# A minibinder against a Bacillales WGR domain-containing protein

The target is a WGR domain-containing protein from Bacillales.

Target sequence: MKKAFTYQDEKSNKFWTIDYSGLTIGVHYGKNGTIGKYEIKEFSSREDCEKEAKKLIASKMKKGYQENHIYDFDNCLYVDVGEYGPHPKTSHPRFVAHFIEEFYYDCGDEEAPFGSDEGSDTLNEMQEIIRKKHTIDFATFPKHLIESLWGMHYIAVDTLDEKTVRDIAKEHEMDMLQSDMVTYATAFGQIKITGKLDSDLKKNALLALKRFAIMYSSGKLTATQQTMYNNLLTF

Starting binder: MEYRPRDYPRRSEFFDDIRRNHPNGRILSEAIDELRREYPPELVDYVLDNMESTAAYRVYVLVERGNPEGVRRLLERLAERHR

Predicted starting complex, target first:
Amino acid sequence: MKKAFTYQDEKSNKFWTIDYSGLTIGVHYGKNGTIGKYEIKEFSSREDCEKEAKKLIASKMKKGYQENHIYDFDNCLYVDVGEYGPHPKTSHPRFVAHFIEEFYYDCGDEEAPFGSDEGSDTLNEMQEIIRKKHTIDFATFPKHLIESLWGMHYIAVDTLDEKTVRDIAKEHEMDMLQSDMVTYATAFGQIKITGKLDSDLKKNALLALKRFAIMYSSGKLTATQQTMYNNLLTF
Amino acid sequence: MEYRPRDYPRRSEFFDDIRRNHPNGRILSEAIDELRREYPPELVDYVLDNMESTAAYRVYVLVERGNPEGVRRLLERLAERHR
Repeated sequence: MKKAFTYQDEKSNKFWTIDYSGLTIGVHYGKNGTIGKYEIKEFSSREDCEKEAKKLIASKMKKGYQENHIYDFDNCLYVDVGEYGPHPKTSHPRFVAHFIEEFYYDCGDEEAPFGSDEGSDTLNEMQEIIRKKHTIDFATFPKHLIESLWGMHYIAVDTLDEKTVRDIAKEHEMDMLQSDMVTYATAFGQIKITGKLDSDLKKNALLALKRFAIMYSSGKLTATQQTMYNNLLTF
Repeated sequence: MEYRPRDYPRRSEFFDDIRRNHPNGRILSEAIDELRREYPPELVDYVLDNMESTAAYRVYVLVERGNPEGVRRLLERLAERHR
């Protein structure tokens, strides 16, 4: 259940939204036109979750907030709350609806976009930039992150020819692996934050997943990698 | 590349070799000592034993370039990730 509220007077122009289902409440609030702040609350029962959600709504209405039935949840930028990691309540609605597998939110699944060290750090860096109210050029972000923020060597590999990929890897394996992992993590991260996907980044991320399979999965996508590939391809 | 994470049977051995034998190895030793003062010992041991190859490569490049603040920030980020 998603609801949005606004409060406006001579000094204030604020929004407050709530997304509650199952055992979890997500709250998003701030000054209208800003990214705002996210909070998560977890409960041991559905009944306690719904009770708290209704209590929060009643409290906001008592303070003079009015429900906004035309609030556009798709026109927000989404960032996670650090304590909870990647979470559906702090993800764009289009990401949540399309990427339904639990591994997208598992920070321990090394095959998943945000479960490796590289992927987790990629998402963290993207979200820190967004929290600071800066913009990201998502198509070039993999290069920017690796070269400018991390001070490392970005490799733009544009082939899936197995011999060529393996020949490059003889001298540049770690740089190529890092660049590919950052690239597909950036693609999933863009969707998670914005609900959109740059077409060049999509192409590069799909190639990056296939190269990862060439190098580390016997040339064939694993079940998780195939799911990631198909979900990204159809988005 | 003289120090490759995958050439070592355990991740901790990669870091031990750098600390002992790299000209800038003190940077890594001091960053690890600082991390051990701020985080539980079992968490630090876990990070050093289980750091993925690309993150370990980032640590090595920062050591090679003589960047102690970069090494400290990276290790702290990894410790926070696994807390």

Every structure and binding outcome described here is computed rather than measured.

## Helices 4 and 5 around the target's Asp117 and Asp121

Trial 1 makes two swaps in the binder, Glu64Gln in helix 4 and His82Tyr in helix 5. Glu64 has no steady contact with the target, and His82 only grazes the target's Asp117. (Throughout, residues numbered above 100 are the target's and the rest are the binder's.) Should the binder carry both swaps, its affinity is predicted to rise. Gln64 stays out of contact, while Tyr82 packs against Asp117 and hydrogen-bonds to it. That bond is a plausible cause, though neither swap is tested alone. This variant becomes the working design.

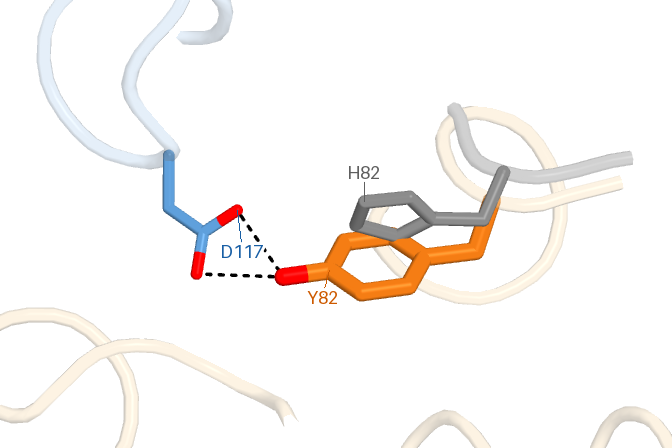
His82Tyr beside the target's Asp117, with the old side chain gray, the new one orange and target residues blue. Throughout, dashed lines are the polar contacts of just the one model drawn; the text follows the consensus of the predictions, so the two can differ.

Trial 2 pairs Arg58Lys in helix 4 with Leu74Phe in helix 5. Arg58 forms salt bridges with Glu118 and Asp121 and packs against both, along with Trp150 and Met152. Leu74 just brushes Asp121. When introduced into this binder, the pair is predicted to impair binding. Lys58 keeps the salt bridges but packs only on Trp150 and Met152, and Phe74 rests on Asp121. Charge alone may not replace arginine's broad, flat guanidinium group, or the phenylalanine may disturb its neighbors. Neither swap is kept.

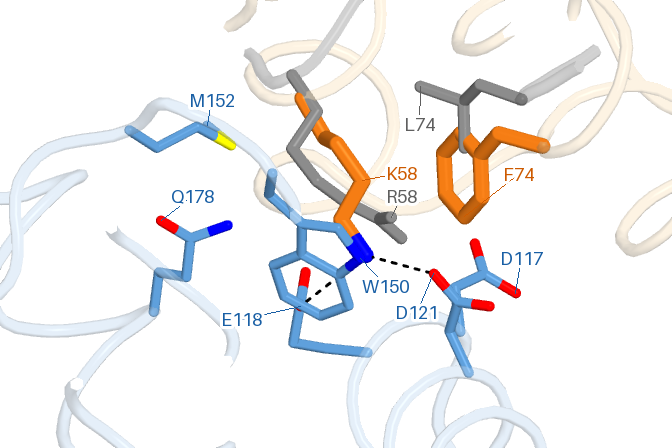
Arg58Lys and Leu74Phe with the target's Glu118, Asp121, Trp150 and Met152.

Trial 3 combines Glu52Tyr, in the loop before helix 4, with Arg81Thr in helix 5. Glu52 lies against Glu110, Ser116 and Asp117, making backbone-mediated hydrogen bonds with Asp117 despite the like charges. Arg81 salt-bridges Asp117 and hydrogen-bonds to Ser120 and the backbone of Cys107 and Gly115. This pair vs. the working design: far weaker in the prediction. No reliable bound structure emerges, and the swaps are dropped. Threonine is probably too short for arginine's network, though the tyrosine may contribute.

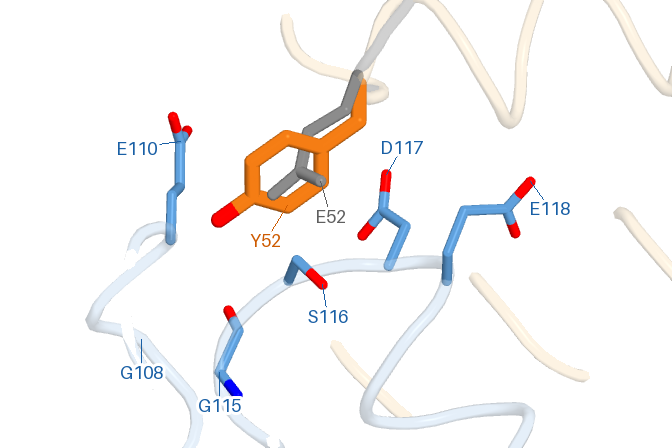
Glu52Tyr laid onto the earlier design's pose, near the target's Glu110, Ser116 and Asp117.

Trial 4 makes Arg58Tyr and Leu74Lys, replacing the arginine that bridges Glu118 and Asp121 and the leucine at the edge of Asp121. With these swaps, affinity is expected to fall sharply. The binder cannot be placed with confidence, so the working design stands. A lysine at 74 apparently cannot make up for the charge removed from 58.

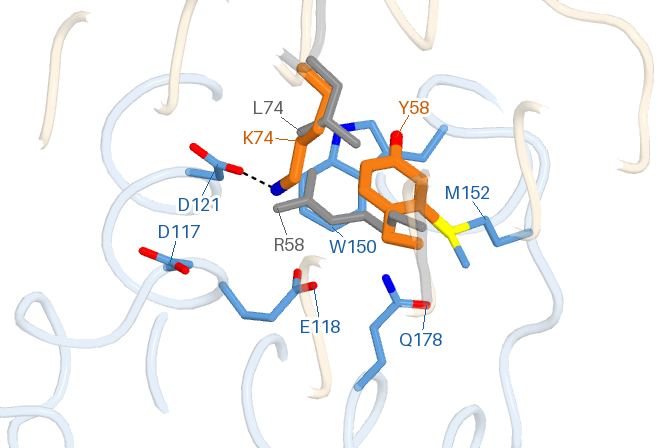
Arg58Tyr and Leu74Lys near the target's Glu118, Asp121 and Trp150.

Trial 5 changes neighbors in helix 4, with Tyr57Gln and Arg58Glu. Tyr57 packs on Met152, Met174 and Asp175 and hydrogen-bonds to Asp175, while Arg58 holds its salt bridges. Introduced together, the swaps severely impair modelled binding. The pose is again uncertain, and both are discarded. Glutamate would likely repel Glu118 and Asp121, and glutamine has no ring to offer the methionines.

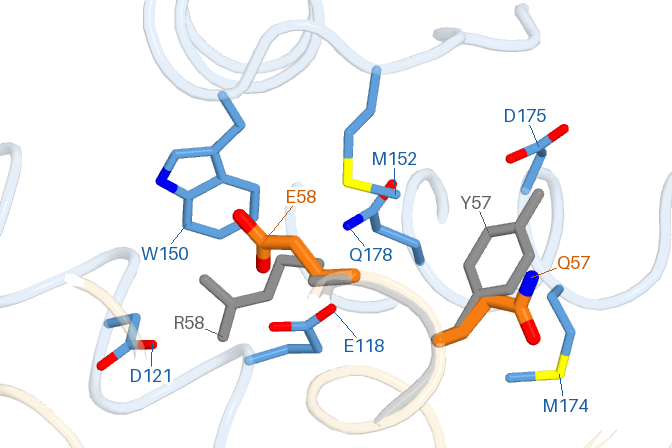
Tyr57Gln and Arg58Glu laid onto the earlier design's pose, near the target's Glu118, Asp121, Met152 and Asp175.

## Helix 4 and the loop leading into it

Trial 6 makes Ser53Glu and Ala55Ser at the start of helix 4. Ser53 hardly reaches Met174, and Ala55 packs on Asp117. The pair vs. the working design: predicted to be stronger. Glu53 now packs on Met174, and Ser55 adds a hydrogen bond to Asp117 while keeping the packing. Elsewhere, Leu62 meets Met152 and Arg73 salt-bridges Glu125, although Arg58 stops packing on Glu118 and Arg81 loses a bond to the Ser116 backbone. A small hydroxyl donor plausibly suits Asp117, and glutamate is generally comfortable in a helix's first turn. Both swaps join the working design.

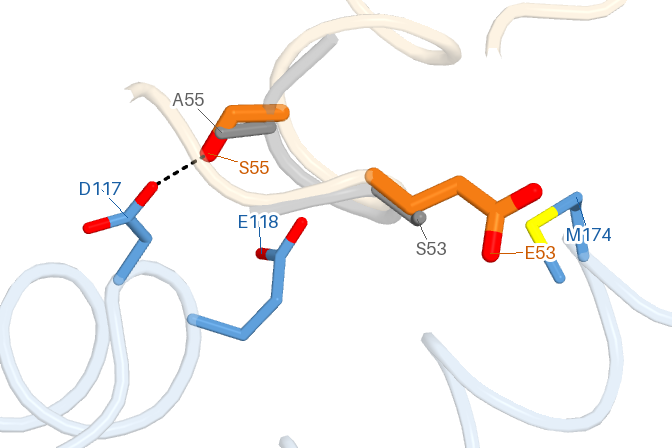
Ser53Glu and Ala55Ser with the target's Asp117, Glu118 and Met174.

Trial 7 brings in Met51Tyr and Glu53Arg. Met51, in the loop, skims Asp117, and Glu53 rests on Met174. Should the binder carry these swaps, its computed affinity falls. Tyr51 remains marginal, while Arg53 reaches Leu177 and Tyr216 as well as Met174. The contacts do not explain the decline, and the pair is set aside.

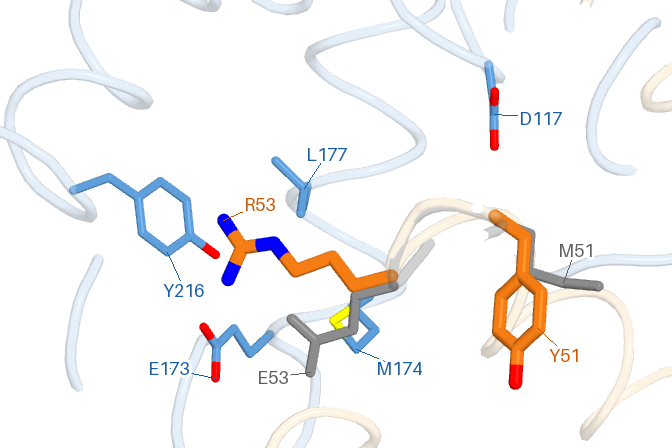
Met51Tyr and Glu53Arg with the target's Asp117, Met174, Leu177 and Tyr216.

Trial 8 tests Glu53Pro with Thr54His. Glu53 contacts Met174, and Thr54 packs on Glu118 and Leu177 and hydrogen-bonds to Glu118. In this binder, the pair is predicted to impair binding greatly. Pro53 nearly loses Met174. His54 trades Glu118 for Met174 and Gln178, bonding to the latter's backbone, and Leu62 leaves Met152. The histidine ring may fit poorly where a compact threonine sat, though proline could share the blame. Neither carries forward.

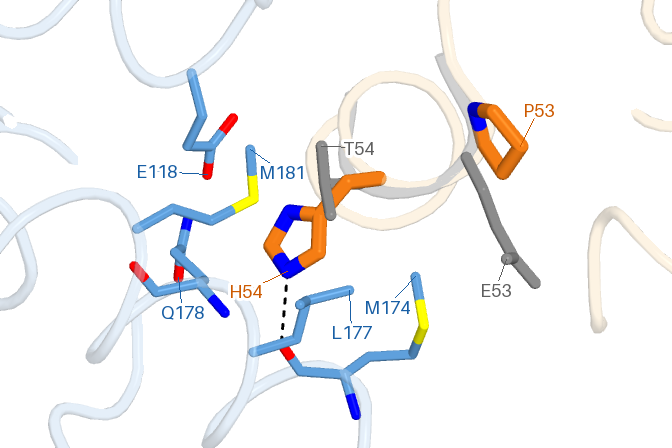
Glu53Pro and Thr54His with the target's Glu118, Met174, Leu177 and Gln178.

Trial 9 combines Arg58Tyr with Tyr82Asn. Arg58 bridges Glu118 and Asp121, and Tyr82 hydrogen-bonds to Asp117. Against the working design, this variant is predicted to be much weaker. It has no dependable pose and is dropped. The same outcome in trial 4, with a different partner swap, points toward the change at 58.

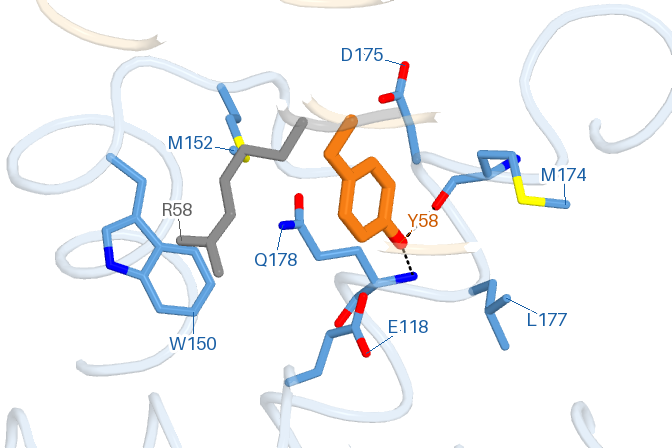
Arg58Tyr among the target's Glu118, Trp150, Met152 and Gln178.

Trial 10 makes Glu52Ile and Ser55Ala. Glu52 sits near the like charges of Glu110 and Asp117, and both it and Ser55 hydrogen-bond with Asp117. If the binder takes both swaps, its affinity is expected to drop. Ile52 packs on Glu110, Asp117, Glu118 and Met181 and keeps its own backbone bond to Asp117, but the bond to that residue's backbone goes, as does the one from position 55. The lost polar contacts seem to outweigh any relief from repulsion. Glu52 and Ser55 stay.

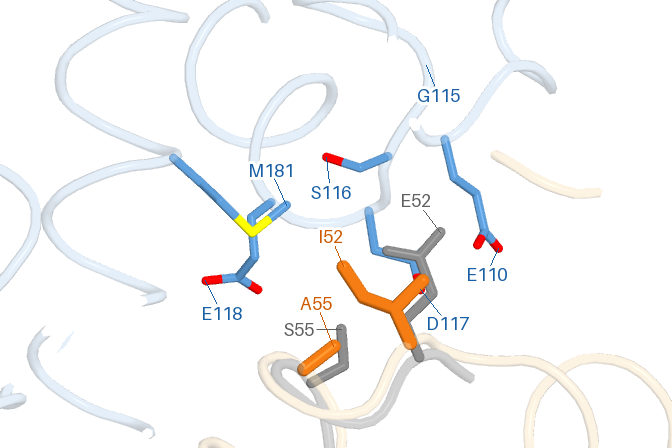
Glu52Ile and Ser55Ala with the target's Glu110, Asp117, Glu118 and Met181.

Trial 11 pairs Glu52Arg with Thr54Gln. Glu52 lies along Glu110, Ser116 and Asp117, and Thr54 hydrogen-bonds to Glu118. Once introduced, the swaps badly impair predicted binding. Arg52 does salt-bridge Glu110 and Asp117, but the backbone-mediated bonds with Asp117 disappear. Gln54 bonds to the Met174 backbone instead of Glu118, Arg58 loses its bridge to Glu118, and Tyr57 leaves Met152. Better charge matching seemingly cannot pay for unsettling helix 4, and the pair is rejected.

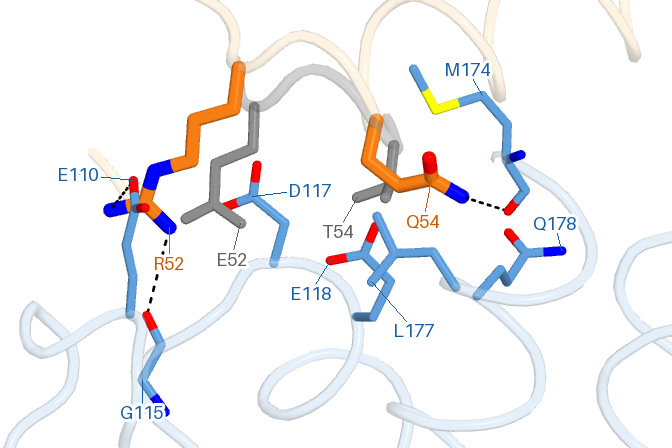
Glu52Arg and Thr54Gln with the target's Glu110, Asp117, Glu118 and Met174.

## Helix 5 and the target's loop around Gly115

Trial 12 makes Arg73Gln and Arg81Glu. Arg73 salt-bridges Glu125, and Arg81 engages Asp117, Ser120 and the backbone of Cys107 and Gly115. These swaps vs. the working design: far weaker by prediction. Gln73 has no lasting contact. Glu81 still hydrogen-bonds to Ser120 but loses the loop and puts a negative charge near Asp117 and Asp121, which probably adds repulsion to the lost salt bridges. Both arginines remain.

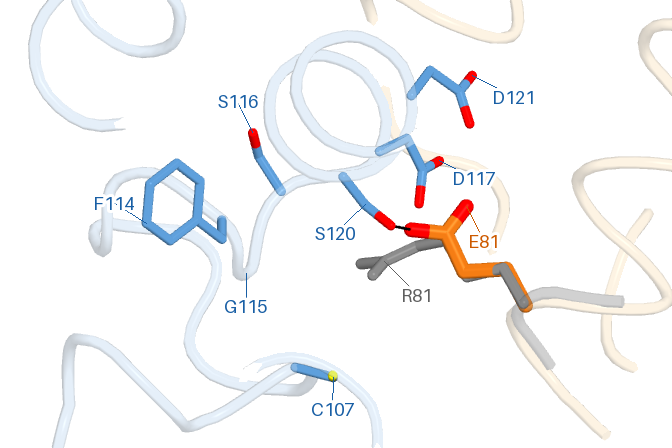
Arg81Glu with the target's Cys107, Gly115, Asp117, Ser120 and Asp121.

Trial 13 tries Thr54Asn and Arg81His. Thr54 contacts Glu118 and Leu177, while Arg81 links Asp117 to the target's loop. Should the binder carry them, its modelled affinity falls steeply. Asn54 preserves the hydrogen bond to Glu118. His81 bonds to Ser120 and the Gly115 backbone, but neither bridges Asp117 nor bonds to Cys107, and Arg73 loses Glu125. The swaps are dropped. Like threonine and glutamate, histidine lacks arginine's reach and dependable positive charge, which may explain all three results at 81.

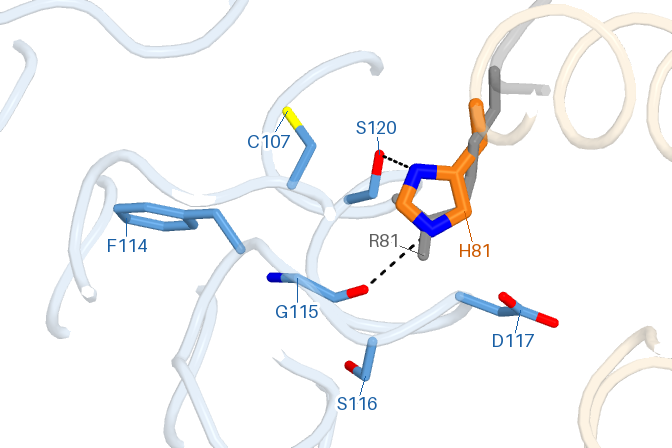
Arg81His with the target's Cys107, Gly115, Asp117 and Ser120.

## The middle of helix 4 and its surroundings

Trial 14 makes Tyr57Met and Arg58Val. Tyr57 lies on Met152 and Met174 and bonds to Asp175, and Arg58 pairs with Glu118 and Asp121. When placed in this binder, the swaps are predicted to weaken binding drastically. No trustworthy pose results, and they are not kept. Nonpolar side chains probably leave these acidic groups without partners.

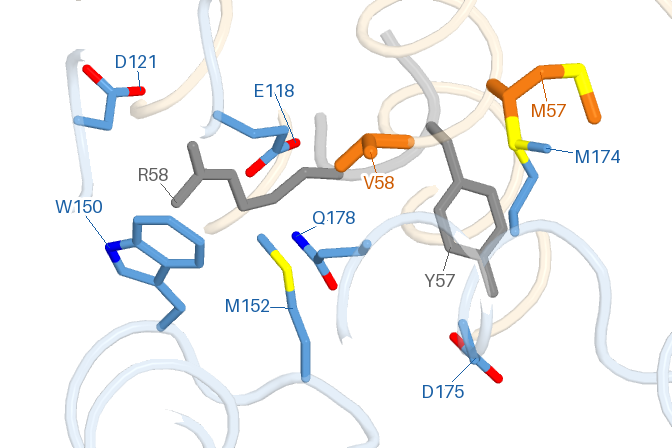
Tyr57Met and Arg58Val near the target's Glu118, Asp121, Met152 and Asp175.

Trial 15 combines Arg58Ala with Tyr82Phe, at residues that respectively bridge Glu118 and Asp121 and hydrogen-bond to Asp117. Compared with the working design, the variant is computed to be far weaker. Ala58 touches only Met152, Phe82 scarcely meets Asp117, and Tyr57 slips off Met152. Removing both the guanidinium and the hydroxyl likely explains the result, in unknown shares. The working design is unchanged.

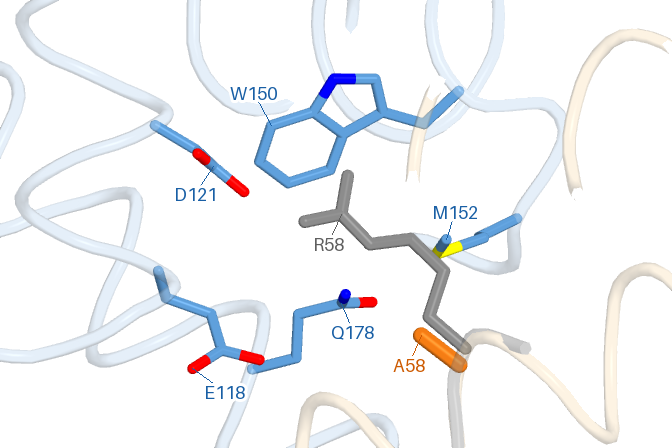
Arg58Ala with the target's Glu118, Asp121, Trp150 and Met152.

Trial 16 pairs Arg6Lys, in a loop near the binder's N-terminus, with Ser55Asn. Arg6 salt-bridges Glu173, and Ser55 packs on and bonds to Asp117. With both in place, affinity is predicted to plunge. The pose is too uncertain to show why, and the pair is discarded. Asparagine may be too large for a spot that accommodates serine and alanine, but an effect of the lysine cannot be excluded.

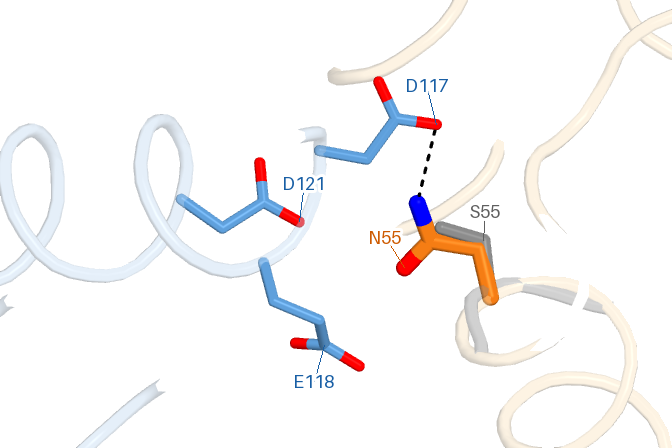
Ser55Asn near the target's Asp117, Glu118 and Asp121.

Trial 17 makes Tyr57Ile and Arg58Met, replacing the partners of Asp175, Glu118 and Asp121, both of which also pack on Met152. Introduced here, the swaps greatly impair computed binding. The binder shifts on the target: Ile57 touches only Met174, and Met58 lies against Glu118, Met174, Leu177 and Gln178. Arg65 and Arg77 find new acidic partners, but Arg6 loses Glu173 and Thr54 its bond to Glu118. The original pair probably helps hold helix 4 in position, and it is retained.

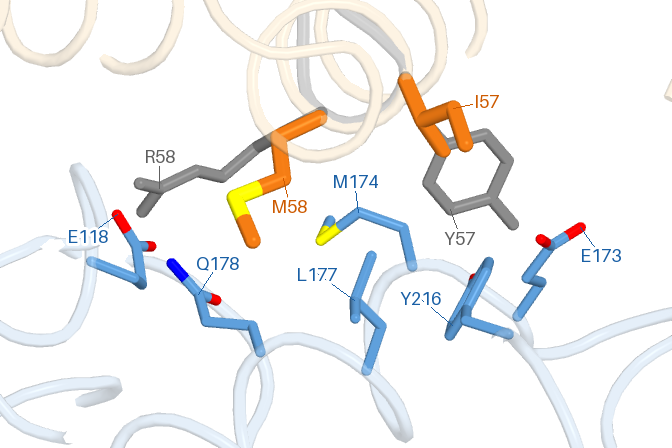
Tyr57Ile and Arg58Met, with the old binder laid onto the new pose, near the target's Glu118, Met174, Leu177 and Gln178.

Trial 18 combines Met51Asn with Arg58Phe. Met51 grazes Asp117, and Arg58 bridges Glu118 and Asp121 beside Trp150 and Met152. This pair vs. the working design: much weaker as modelled. Asn51 stays peripheral. Phe58 makes no salt bridges and packs on Met152, Met174, Asp175 and Gln178, while Tyr57 loses Met152 and Asp175. The new ring appears to compete for the tyrosine's site. Neither swap is adopted.

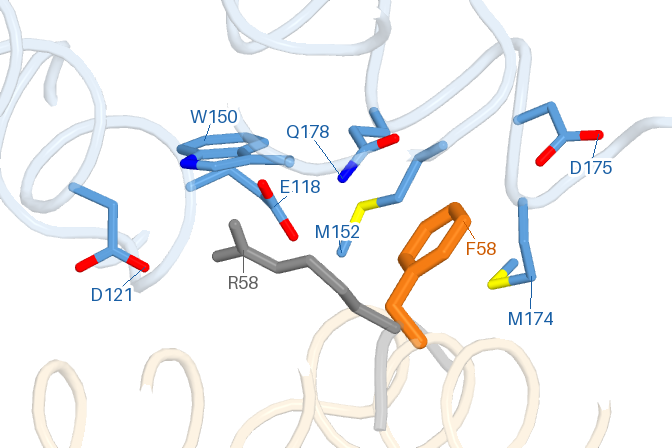
Arg58Phe with the target's Glu118, Asp121, Met152, Met174 and Asp175.

## The resulting interface

The best design overall comes from trial 6 and carries Ser53Glu, Ala55Ser, Glu64Gln and His82Tyr. It is predicted to bind far better than the starting binder, with a confidently modelled interface.

Final binder: MEYRPRDYPRRSEFFDDIRRNHPNGRILSEAIDELRREYPPELVDYVLDNMEETSAYRVYVLVQRGNPEGVRRLLERLAERYR

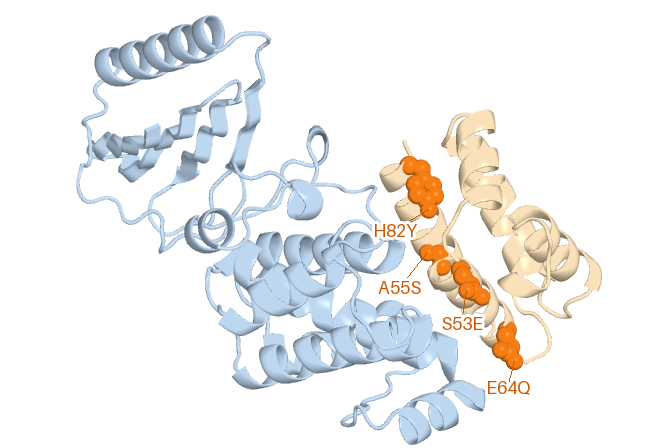
The whole final complex, with the target pale blue, the binder pale orange and side chains that differ from the start as orange spheres.

The predictions favor a binder that meets this acidic surface with well-placed arginines and hydroxyl groups. Arg58 pairs with the target's Glu118 and Asp121, and Arg81 ties Asp117 and Ser120 to the adjacent loop. Every variant replacing either is predicted to be weaker, though each also carries a second swap. Arginines at 6, 73 and 77 add further salt bridges.

Around the target's Asp117 and Glu118, the favored side chains are hydrogen-bond donors: compact Thr54 and Ser55, and the longer Tyr82. Over Met152 and Met174, the predictions favor packing by Tyr57, whose hydroxyl also reaches Asp175, supported by Glu53, Val61 and Leu62. Glu52 is preferred despite its acidic neighbors, perhaps for its backbone-mediated bonds.

The predictions argue against neutral or acidic residues at 58 and 81, larger side chains at 54 and 55, and trading polar bonds for extra hydrophobic contact. They also disfavor adding positive charge at 52 simply because the nearby surface is negative.